The target is an antibiotic biosynthesis monooxygenase from Acetobacteraceae.

Target sequence: MAGELTVIAELSIPPENREKFLEMCAYDSKHSNADEPDCHSFDVMTSNEDPNLIVLVEIYRDQAAFDVHLKTPHFQKFAEAVKTLGAKENNVRFFTRTAP

Starting minibinder: NHNHEKTREELIEEIDEVIDIIEEFIENGEEAVSKEEIREELEELLDALREYMEDQNTAQMIYFIFMQAANIDEEVAKKIIELLKKLKEKLEQ

Structure prediction before any mutation:
């Protein structure tokens, strides 16, 4: 709905760890959708231009819902994987959803 | 019974308190301050900062603090302190 928070995170991953990292992204996505009532969607995408560039597109009811996500065990496990697999957090951007 | 949102000054003081806790971890190790204690302090700080997370720069800094907090060692702890100091500077403006 209007006013929803969209979070877009871009990460680069060493090629040798790409498969494991995608598994952890899927883990974070699965548990965010299943365990967070106010996570409206969590999509994992790979770039068609660079297979080692990963984009997460997450939609939450509001900022408070995203704060809840940051405190979850699945976020913590994902964050651990970012470090251990050598992923680089290129950026994170926040948007207000005005449509639909 | 007082239900009261934190002031900017109170948030600045809380940031300093969390920095002090992280510095104790750096100096004296996990036996003095556990990684879980640092995470709990950061979680409480995030709750207190929610009214000030409207701009993208602040939201990015807090996100990166939480990403770093999942993997705390001495190097990461120093990075968290740097981010907290930037957030404090922003509040002081």
């Amino acid at each position: 709905m209007a006013g929803e928070l969209t979070v877009i995170a871009e990460l680069s991953i060493p090629p040798e760890n790409r498969e494991k990292f995608l598994e952890m992204c899927a883990y974070d996505s699965k548990h965010s959708n299943a365990d967070e009532p106010d996570c409206h969607s969590f999509d994992v995408m790979t770039s068609n231009e660079d297979p080692n560039l990963i984009v997460l597109v997450e939609i939450y009811r509001d900022q408070a819902a995203f704060d809840v996500h940051l405190k979850t065990p699945h976020f913590q496990k994902f964050a651990e994987a970012v470090k251990t697999l050598g992923a680089k957090e290129n950026n994170v951007r926040f948007f207000t959803r005005t449509a639909p | 019974n007082h239900n009261h949102e934190k002031t900017r000054e109170e948030l600045i003081e809380e940031i300093d308190e969390v920095i002090d806790i992280i510095e104790e971890f750096i100096e004296n190790g996990e036996e003095a301050v556990s990684k879980e204690e640092i995470r709990e302090e950061l979680e409480e700080l995030l709750d207190a900062l929610r009214e000030y997370m409207e701009d993208q720069n602040t939201a990015q800094m807090i996100y990166f603090i939480f990403m770093q907090a999942a993997n705390i060692d001495e190097e990461v702890a120093k990075k968290i302190i740097e981010l907290l100091k930037k957030l404090k500077e922003k509040l002081e403006q």

All structures and outcomes here are computed predictions, not measurements.

## Mutant 1: positions 43 and 66

The binder takes two swaps: Glu43→Gln in helix 2, beside target Lys71, and Phe66→Tyr in helix 3, against target Leu70. With both introduced, binding is predicted to improve, and this mutant replaces the starting design as the reference.

Gln43 stays against the lysine, while Tyr66 touches both target residues. Binder Arg50 also picks up target Gln63 and Asp67 as binder Met53 and Leu46 let go of them. Tyrosine's longer reach may help, but neither swap is tested alone.

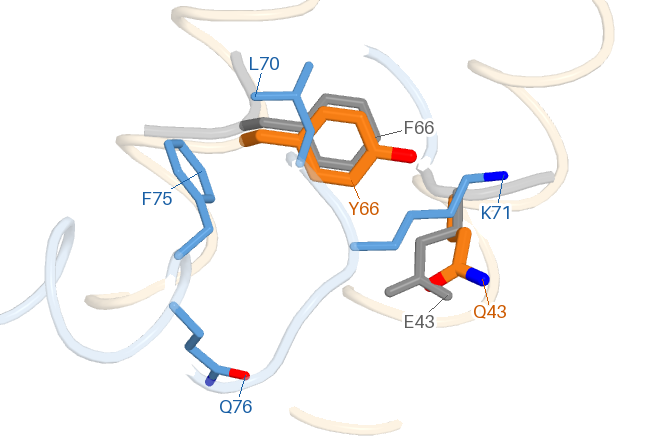
Phe66→Tyr and Glu43→Gln near target Leu70, Lys71, Phe75 and Gln76, with old side chains in gray, new ones in orange and target residues in blue. Only one of the repeated predictions is pictured each time, with dashes for its possible hydrogen bonds; only those that persist from model to model count as bonds in the text.

## Mutant 2: positions 70 and 76

Ala70→Arg changes a helix 3 residue resting on target Ala79, and Val76→Ala trims a helix 4 residue that grazes target Lys83. This is probably a much worse binder, by prediction, and is set aside.

Arg70 contacts target Gln76 and forms a salt bridge with target Glu80, but binder Asn71 loses its hold on that glutamate and on the target's Ala79 backbone. Arginine may crowd its neighbors, though the second swap clouds the picture.

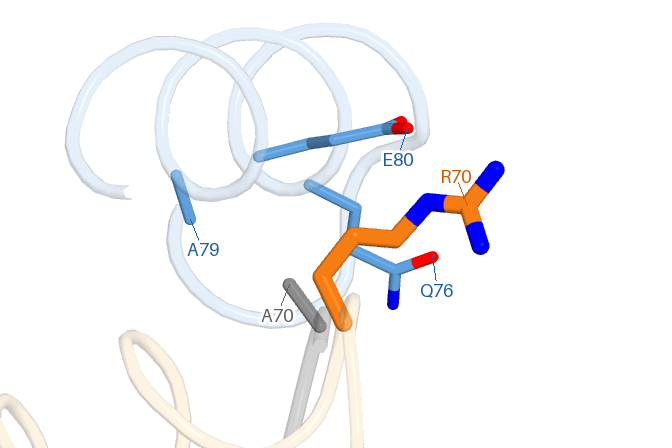
Ala70→Arg beside target Gln76, Ala79 and Glu80.

## Mutant 3: positions 50 and 64

Arg50→Met removes a side chain that touches target Gln63 and pairs with target Asp67. Phe64→Tyr adds a hydroxyl to a ring lying on target Val92. After these swaps the binder is expected to bind far more loosely, so neither is kept.

The model finds no reliable pose. Methionine cannot replace the salt bridge, and the hydroxyl may be awkward to bury; either could be responsible.

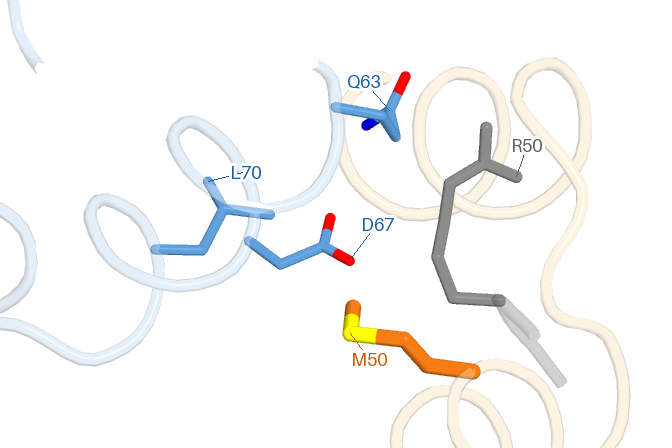
Arg50→Met with target Gln63, Asp67 and Leu70.

## Mutant 4: position 60

Gln60→Trp replaces a helix 3 residue that hydrogen-bonds to the backbone of target Val92 and lies against that valine and Phe94. Predicted binding is impaired, and the reference stands.

Trp60 retains only the side-on contact with the valine. A slim amide seems better suited than a bulky ring to meeting this strand's backbone.

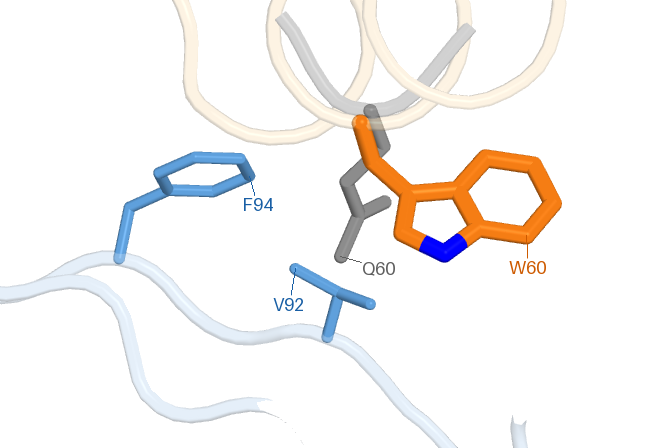
Gln60→Trp next to target Val92 and Phe94.

## Mutant 5: position 56

Gln56→Met alters a helix 3 residue leaning on target Phe94. The mutant shows reduced binding in the model and is dropped.

Met56 touches the same ring, so the contacts leave the decline unexplained.

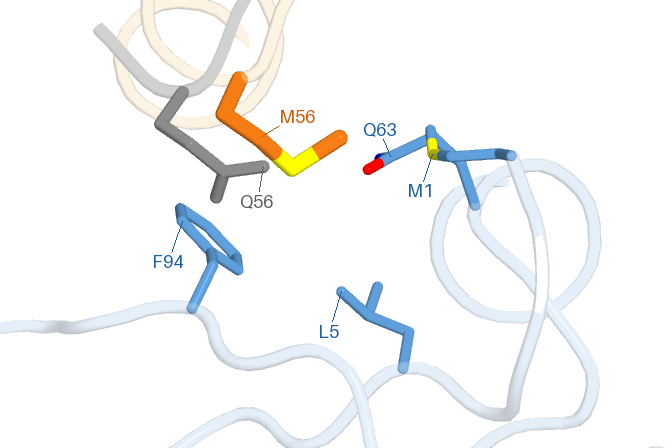
Gln56→Met among target Met1, Leu5, Gln63 and Phe94.

## Mutant 6: positions 66 and 67

Tyr66→Phe restores the original ring by target Leu70 and Lys71. Met67→Asp replaces a side chain nestled among target Phe75, Phe78, Ala79, Val82 and Glu89. With this pair, binding is predicted to weaken sharply, and both are discarded.

No dependable pose emerges. Since the starting design docks with phenylalanine, aspartate is the likelier cause: it brings a short, charged group to a mostly hydrophobic pocket that already holds an acid.

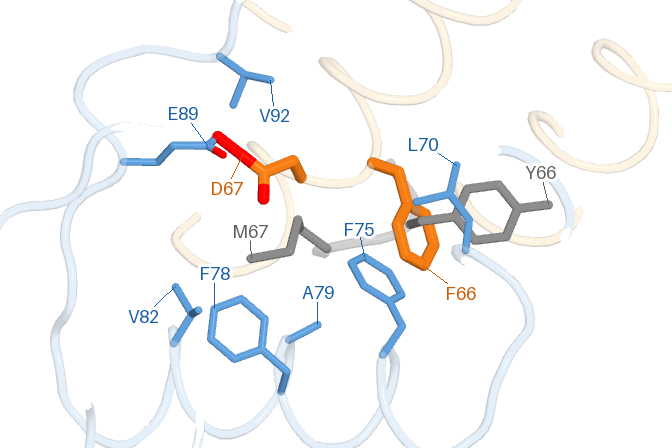
Met67→Asp and Tyr66→Phe with target Leu70, Phe75, Phe78, Ala79, Val82, Glu89 and Val92.

## Mutant 7: positions 39, 59 and 64

The swaps are Arg39→Glu, which starts at the fringe of target Gln76, Ala59→Gly on target Phe94, and Phe64→Arg on target Val92. The prediction is a probably worse binder, so the reference is unchanged.

The pose shifts. Glu39 pairs with target Lys83, Arg64 lies across target Val92 and Phe94, and Gly59 has no lasting contact. Helix 2 loses its links to target Lys71, including the salt bridge from binder Asp47. The new contacts apparently fail to repay those losses.

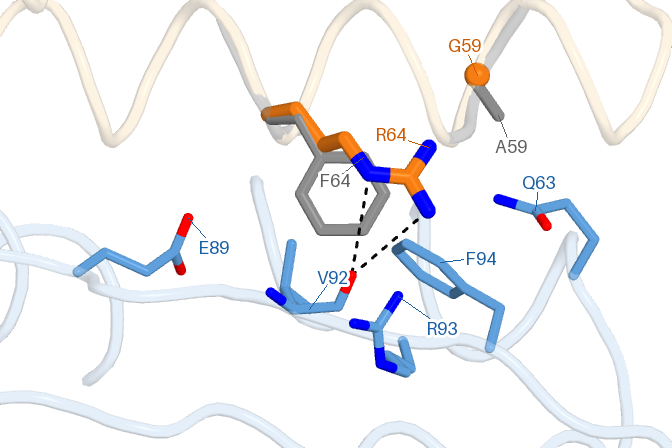
Phe64→Arg and Ala59→Gly near target Gln63, Glu89, Val92, Arg93 and Phe94, with the old binder laid onto the new pose.

## Mutant 8: positions 56, 57 and 66

Gln56→Asp changes a contact with target Phe94, Asn57→Asp a residue with no regular partner, and Tyr66→Leu the ring on target Leu70 and Lys71. After all three, the modelled binder likely binds much more loosely, and none carries forward.

Its placement is uncertain. Adjacent acids near a hydrophobic strand, the missing ring, or both could be to blame.

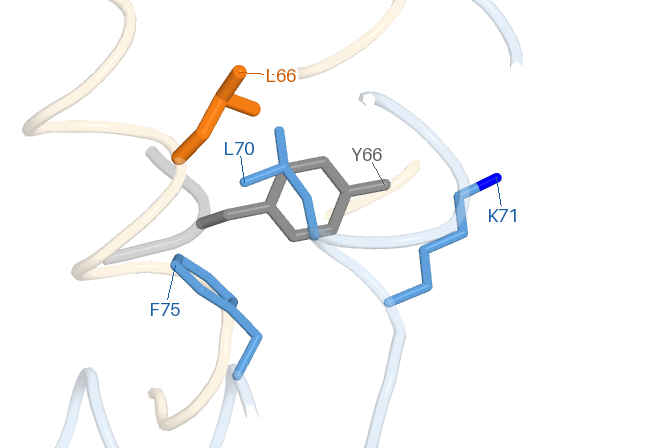
Tyr66→Leu beside target Leu70, Lys71 and Phe75.

## Mutant 9: positions 39, 47 and 63

Arg39→Ala shortens a side chain brushing target Gln76, and Asp47→Lys reverses the charge paired with target Lys71. Tyr63→Met replaces a ring set among target Phe66, Leu70, Phe75 and Val92. Computed binding is severely impaired, and the reference stays.

The model cannot settle on a pose. Lysine facing lysine should repel, and methionine may fill the aromatic pocket poorly, but the effects cannot be separated.

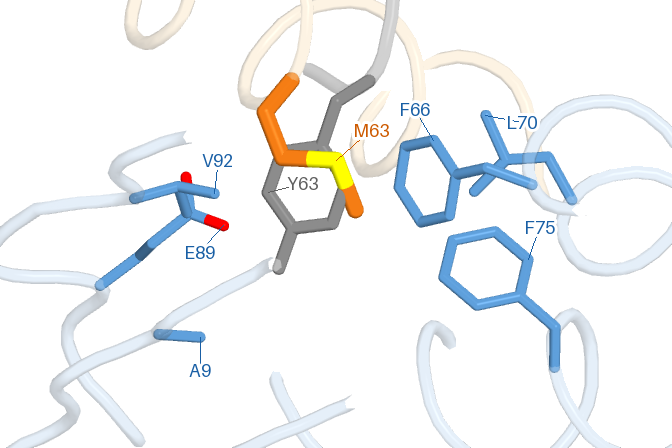
Tyr63→Met with target Ala9, Phe66, Leu70, Phe75, Glu89 and Val92.

## Mutant 10: position 66

Tyr66→Arg again changes the ring covering target Leu70 and Lys71, this time alone. The mutant shows reduced predicted binding and is not kept.

Arg66 still reaches the leucine but puts a positive charge near the lysine, and binder Asn71 loses contact with target Ala79 and Glu80. Repulsion plausibly makes it a poorer fit than a neutral ring.

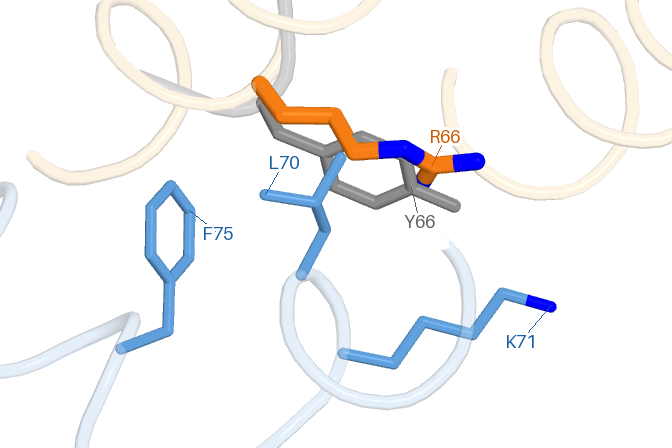
Tyr66→Arg near target Leu70, Lys71 and Phe75.

## Mutant 11: position 76

Val76→Glu changes the helix 4 residue that just reaches target Lys83. With this swap, binding is expected to improve, and the mutant becomes the reference.

Glu76 lies along the lysine and forms a salt bridge, although binder Asn71 loses its hydrogen bond to the target's Ala79 backbone. The charge pairing may help, as may simply removing valine, whose branched shape is less favorable in a helix.

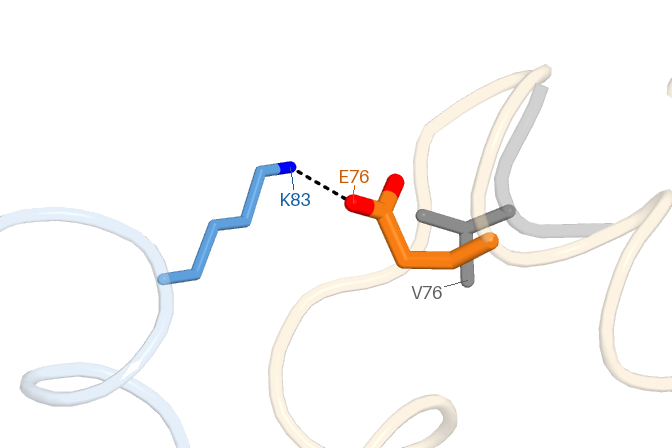
Val76→Glu beside target Lys83.

## Mutant 12: positions 35, 71 and 77

Lys35→Ser and Ala77→Gly alter residues with no consistent target contact. Asn71→Ile changes a loop residue that touches target Glu80 and Lys83 and makes a backbone hydrogen bond to the latter. The model indicates a probably better binder, and all three enter the reference.

Ile71 keeps both neighbors without that hydrogen bond. Binder Ala70 trades packing on target Gln76 for a backbone hydrogen bond to it, and binder Glu75 gains a salt bridge to target Lys83. Isoleucine may suit the hydrocarbon stems of these charged residues, but the credit cannot be assigned.

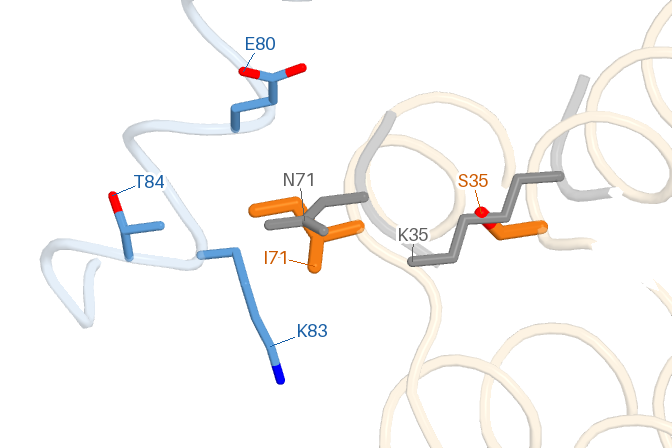
Asn71→Ile and Lys35→Ser, with target Glu80, Lys83 and Thr84.

## Mutant 13: positions 59, 64 and 70

Ala59→Tyr enlarges a contact with target Phe94, and Phe64→Asn removes a ring spanning target Glu89, Asn91 and Val92. Ala70→Arg returns to the spot beside target Gln76, Ala79 and Glu80. After these swaps, far looser binding is predicted, and the reference holds.

No convincing pose is found. Crowding at the two alanine sites and lost hydrophobic cover could each contribute.

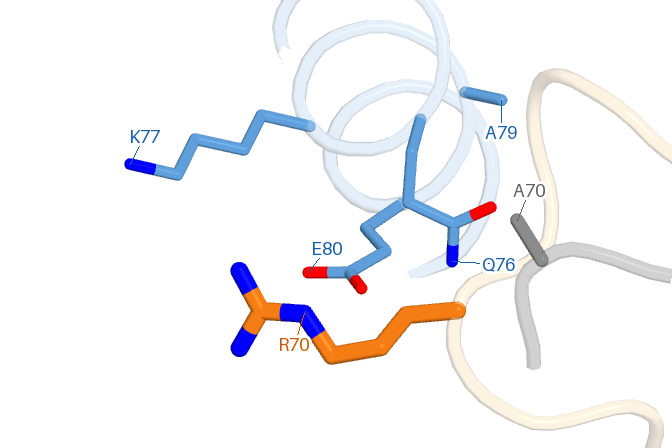
Ala70→Arg near target Gln76, Lys77, Ala79 and Glu80, with the mutant laid onto the earlier design's pose.

## Mutant 14: positions 60, 66 and 76

Gln60→Glu changes the amide bonded to the target's Val92 backbone, Tyr66→Glu the ring on target Leu70 and Lys71, and Glu76→Ile a partner of target Lys83. Modelled binding is heavily impaired, and the swaps are dropped.

The pose is again unresolved. Glutamate can neither donate a hydrogen bond as glutamine does nor cover leucine as a ring does, though no swap is isolated.

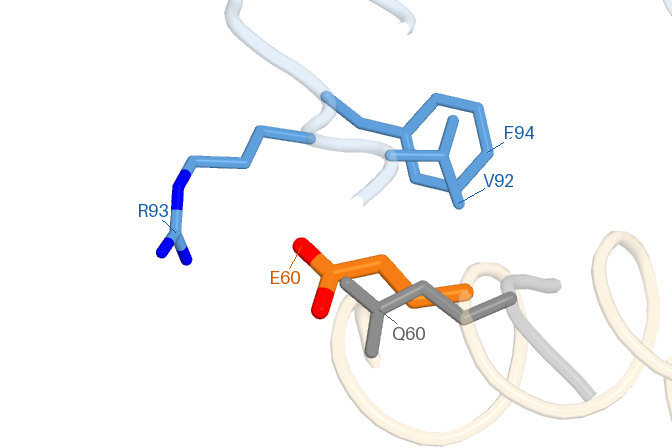
Gln60→Glu with target Val92, Arg93 and Phe94.

## Mutant 15: position 70

Ala70→His alone replaces the alanine that sits against target Ala79 and Glu80 and bonds through its backbone to target Gln76. The mutant shows greatly reduced binding in the model and goes no further.

His70 touches all three, but the hydrogen bond is gone. The helices probably approach too closely here to admit a ring.

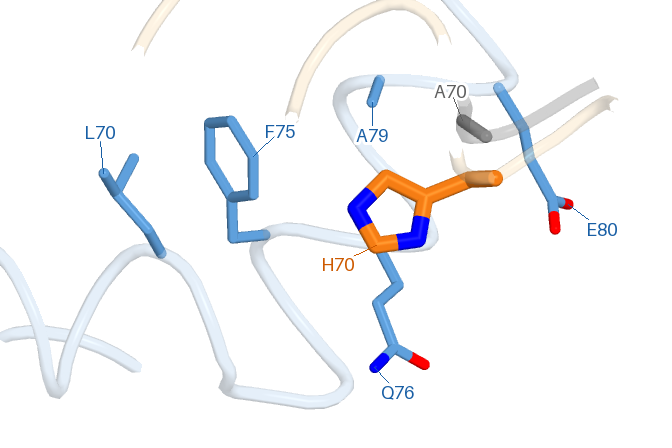
Ala70→His among target Leu70, Phe75, Gln76, Ala79 and Glu80.

## Mutant 16: position 70, threonine

Ala70→Thr makes a smaller addition beside target Gln76, Ala79 and Glu80. If it is introduced, binding is predicted to weaken greatly, so alanine remains.

Thr70 loses the hydrogen bond and the glutamate contact. Binder Ile71 gains a backbone bond to target Lys83, while binder Glu75 loses its salt bridge there. Together with histidine and arginine, this suggests there is room for little more than a methyl group.

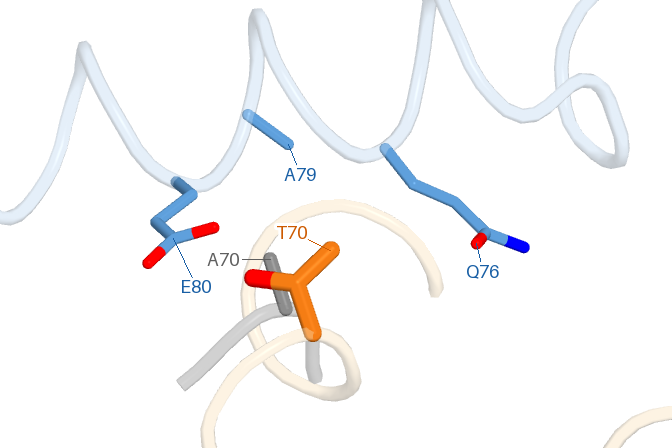
Ala70→Thr beside target Gln76, Ala79 and Glu80.

## Mutant 17: position 76

Glu76→Ala removes a side chain salt-bridged to target Lys83. The prediction is probably a neutral change, and the reference keeps glutamate.

Ala76 only skims the lysine. Binder Glu75 loses its bridge too, and binder Ala70 its hydrogen bond. These polar links therefore seem dispensable, and the earlier gain at this position may owe more to losing valine than to adding charge.

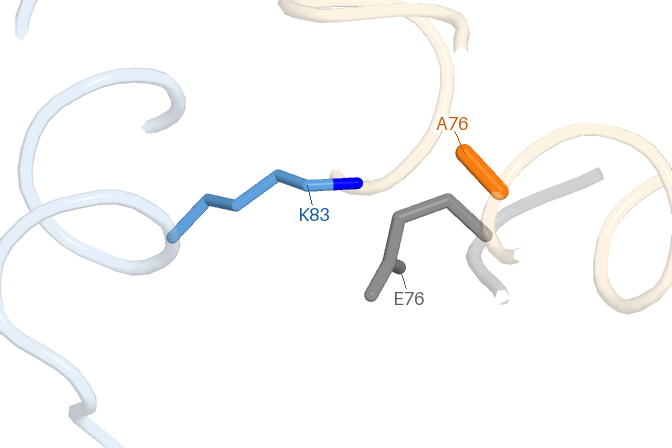
Glu76→Ala next to target Lys83.

## The resulting design

Mutant 12 is the best overall, carrying Lys35→Ser, Glu43→Gln, Phe66→Tyr, Asn71→Ile, Val76→Glu and Ala77→Gly. It is predicted to bind far better than the start, with a confidently modelled interface.

Final sequence: NHNHEKTREELIEEIDEVIDIIEEFIENGEEAVSSEEIREELQELLDALREYMEDQNTAQMIYFIYMQAAIIDEEEGKKIIELLKKLKEKLEQ

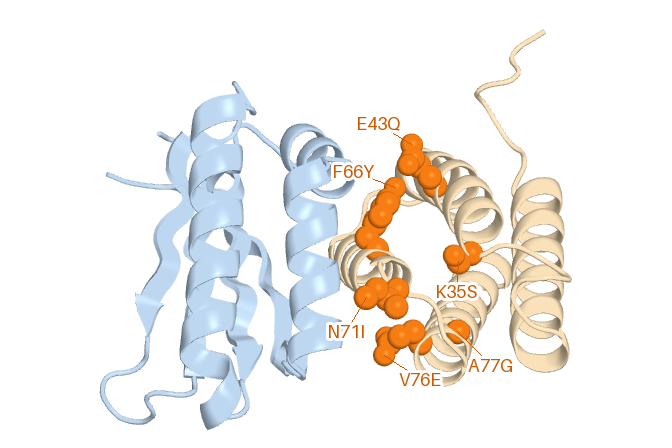
The final complex, with the target in pale blue, the binder in pale orange and side chains that differ from the start as orange spheres.

## What the target wants

The predictions favor a hydrophobic center on binder helix 3: Tyr63 in the pocket around target Phe66, Met67 by target Phe78 and Val82, Phe64 on target Val92, and a neutral ring at 66 over target Leu70. Support for the first three comes from their contacts and from combined swaps only. Single swaps argue more directly for alanine at binder position 70 and glutamines at 56 and 60, the latter bonding to the target's strand backbone.

At the edges, the favored design pairs binder Asp47 with target Lys71 and binder Arg50 with target Asp67. Near target Lys83, it has Ile71, and either glutamate or alanine serves at 76.

The predictions discourage larger side chains at binder position 70, tryptophan at 60, positive charge facing target Lys71 and, less certainly, acids in the hydrophobic center.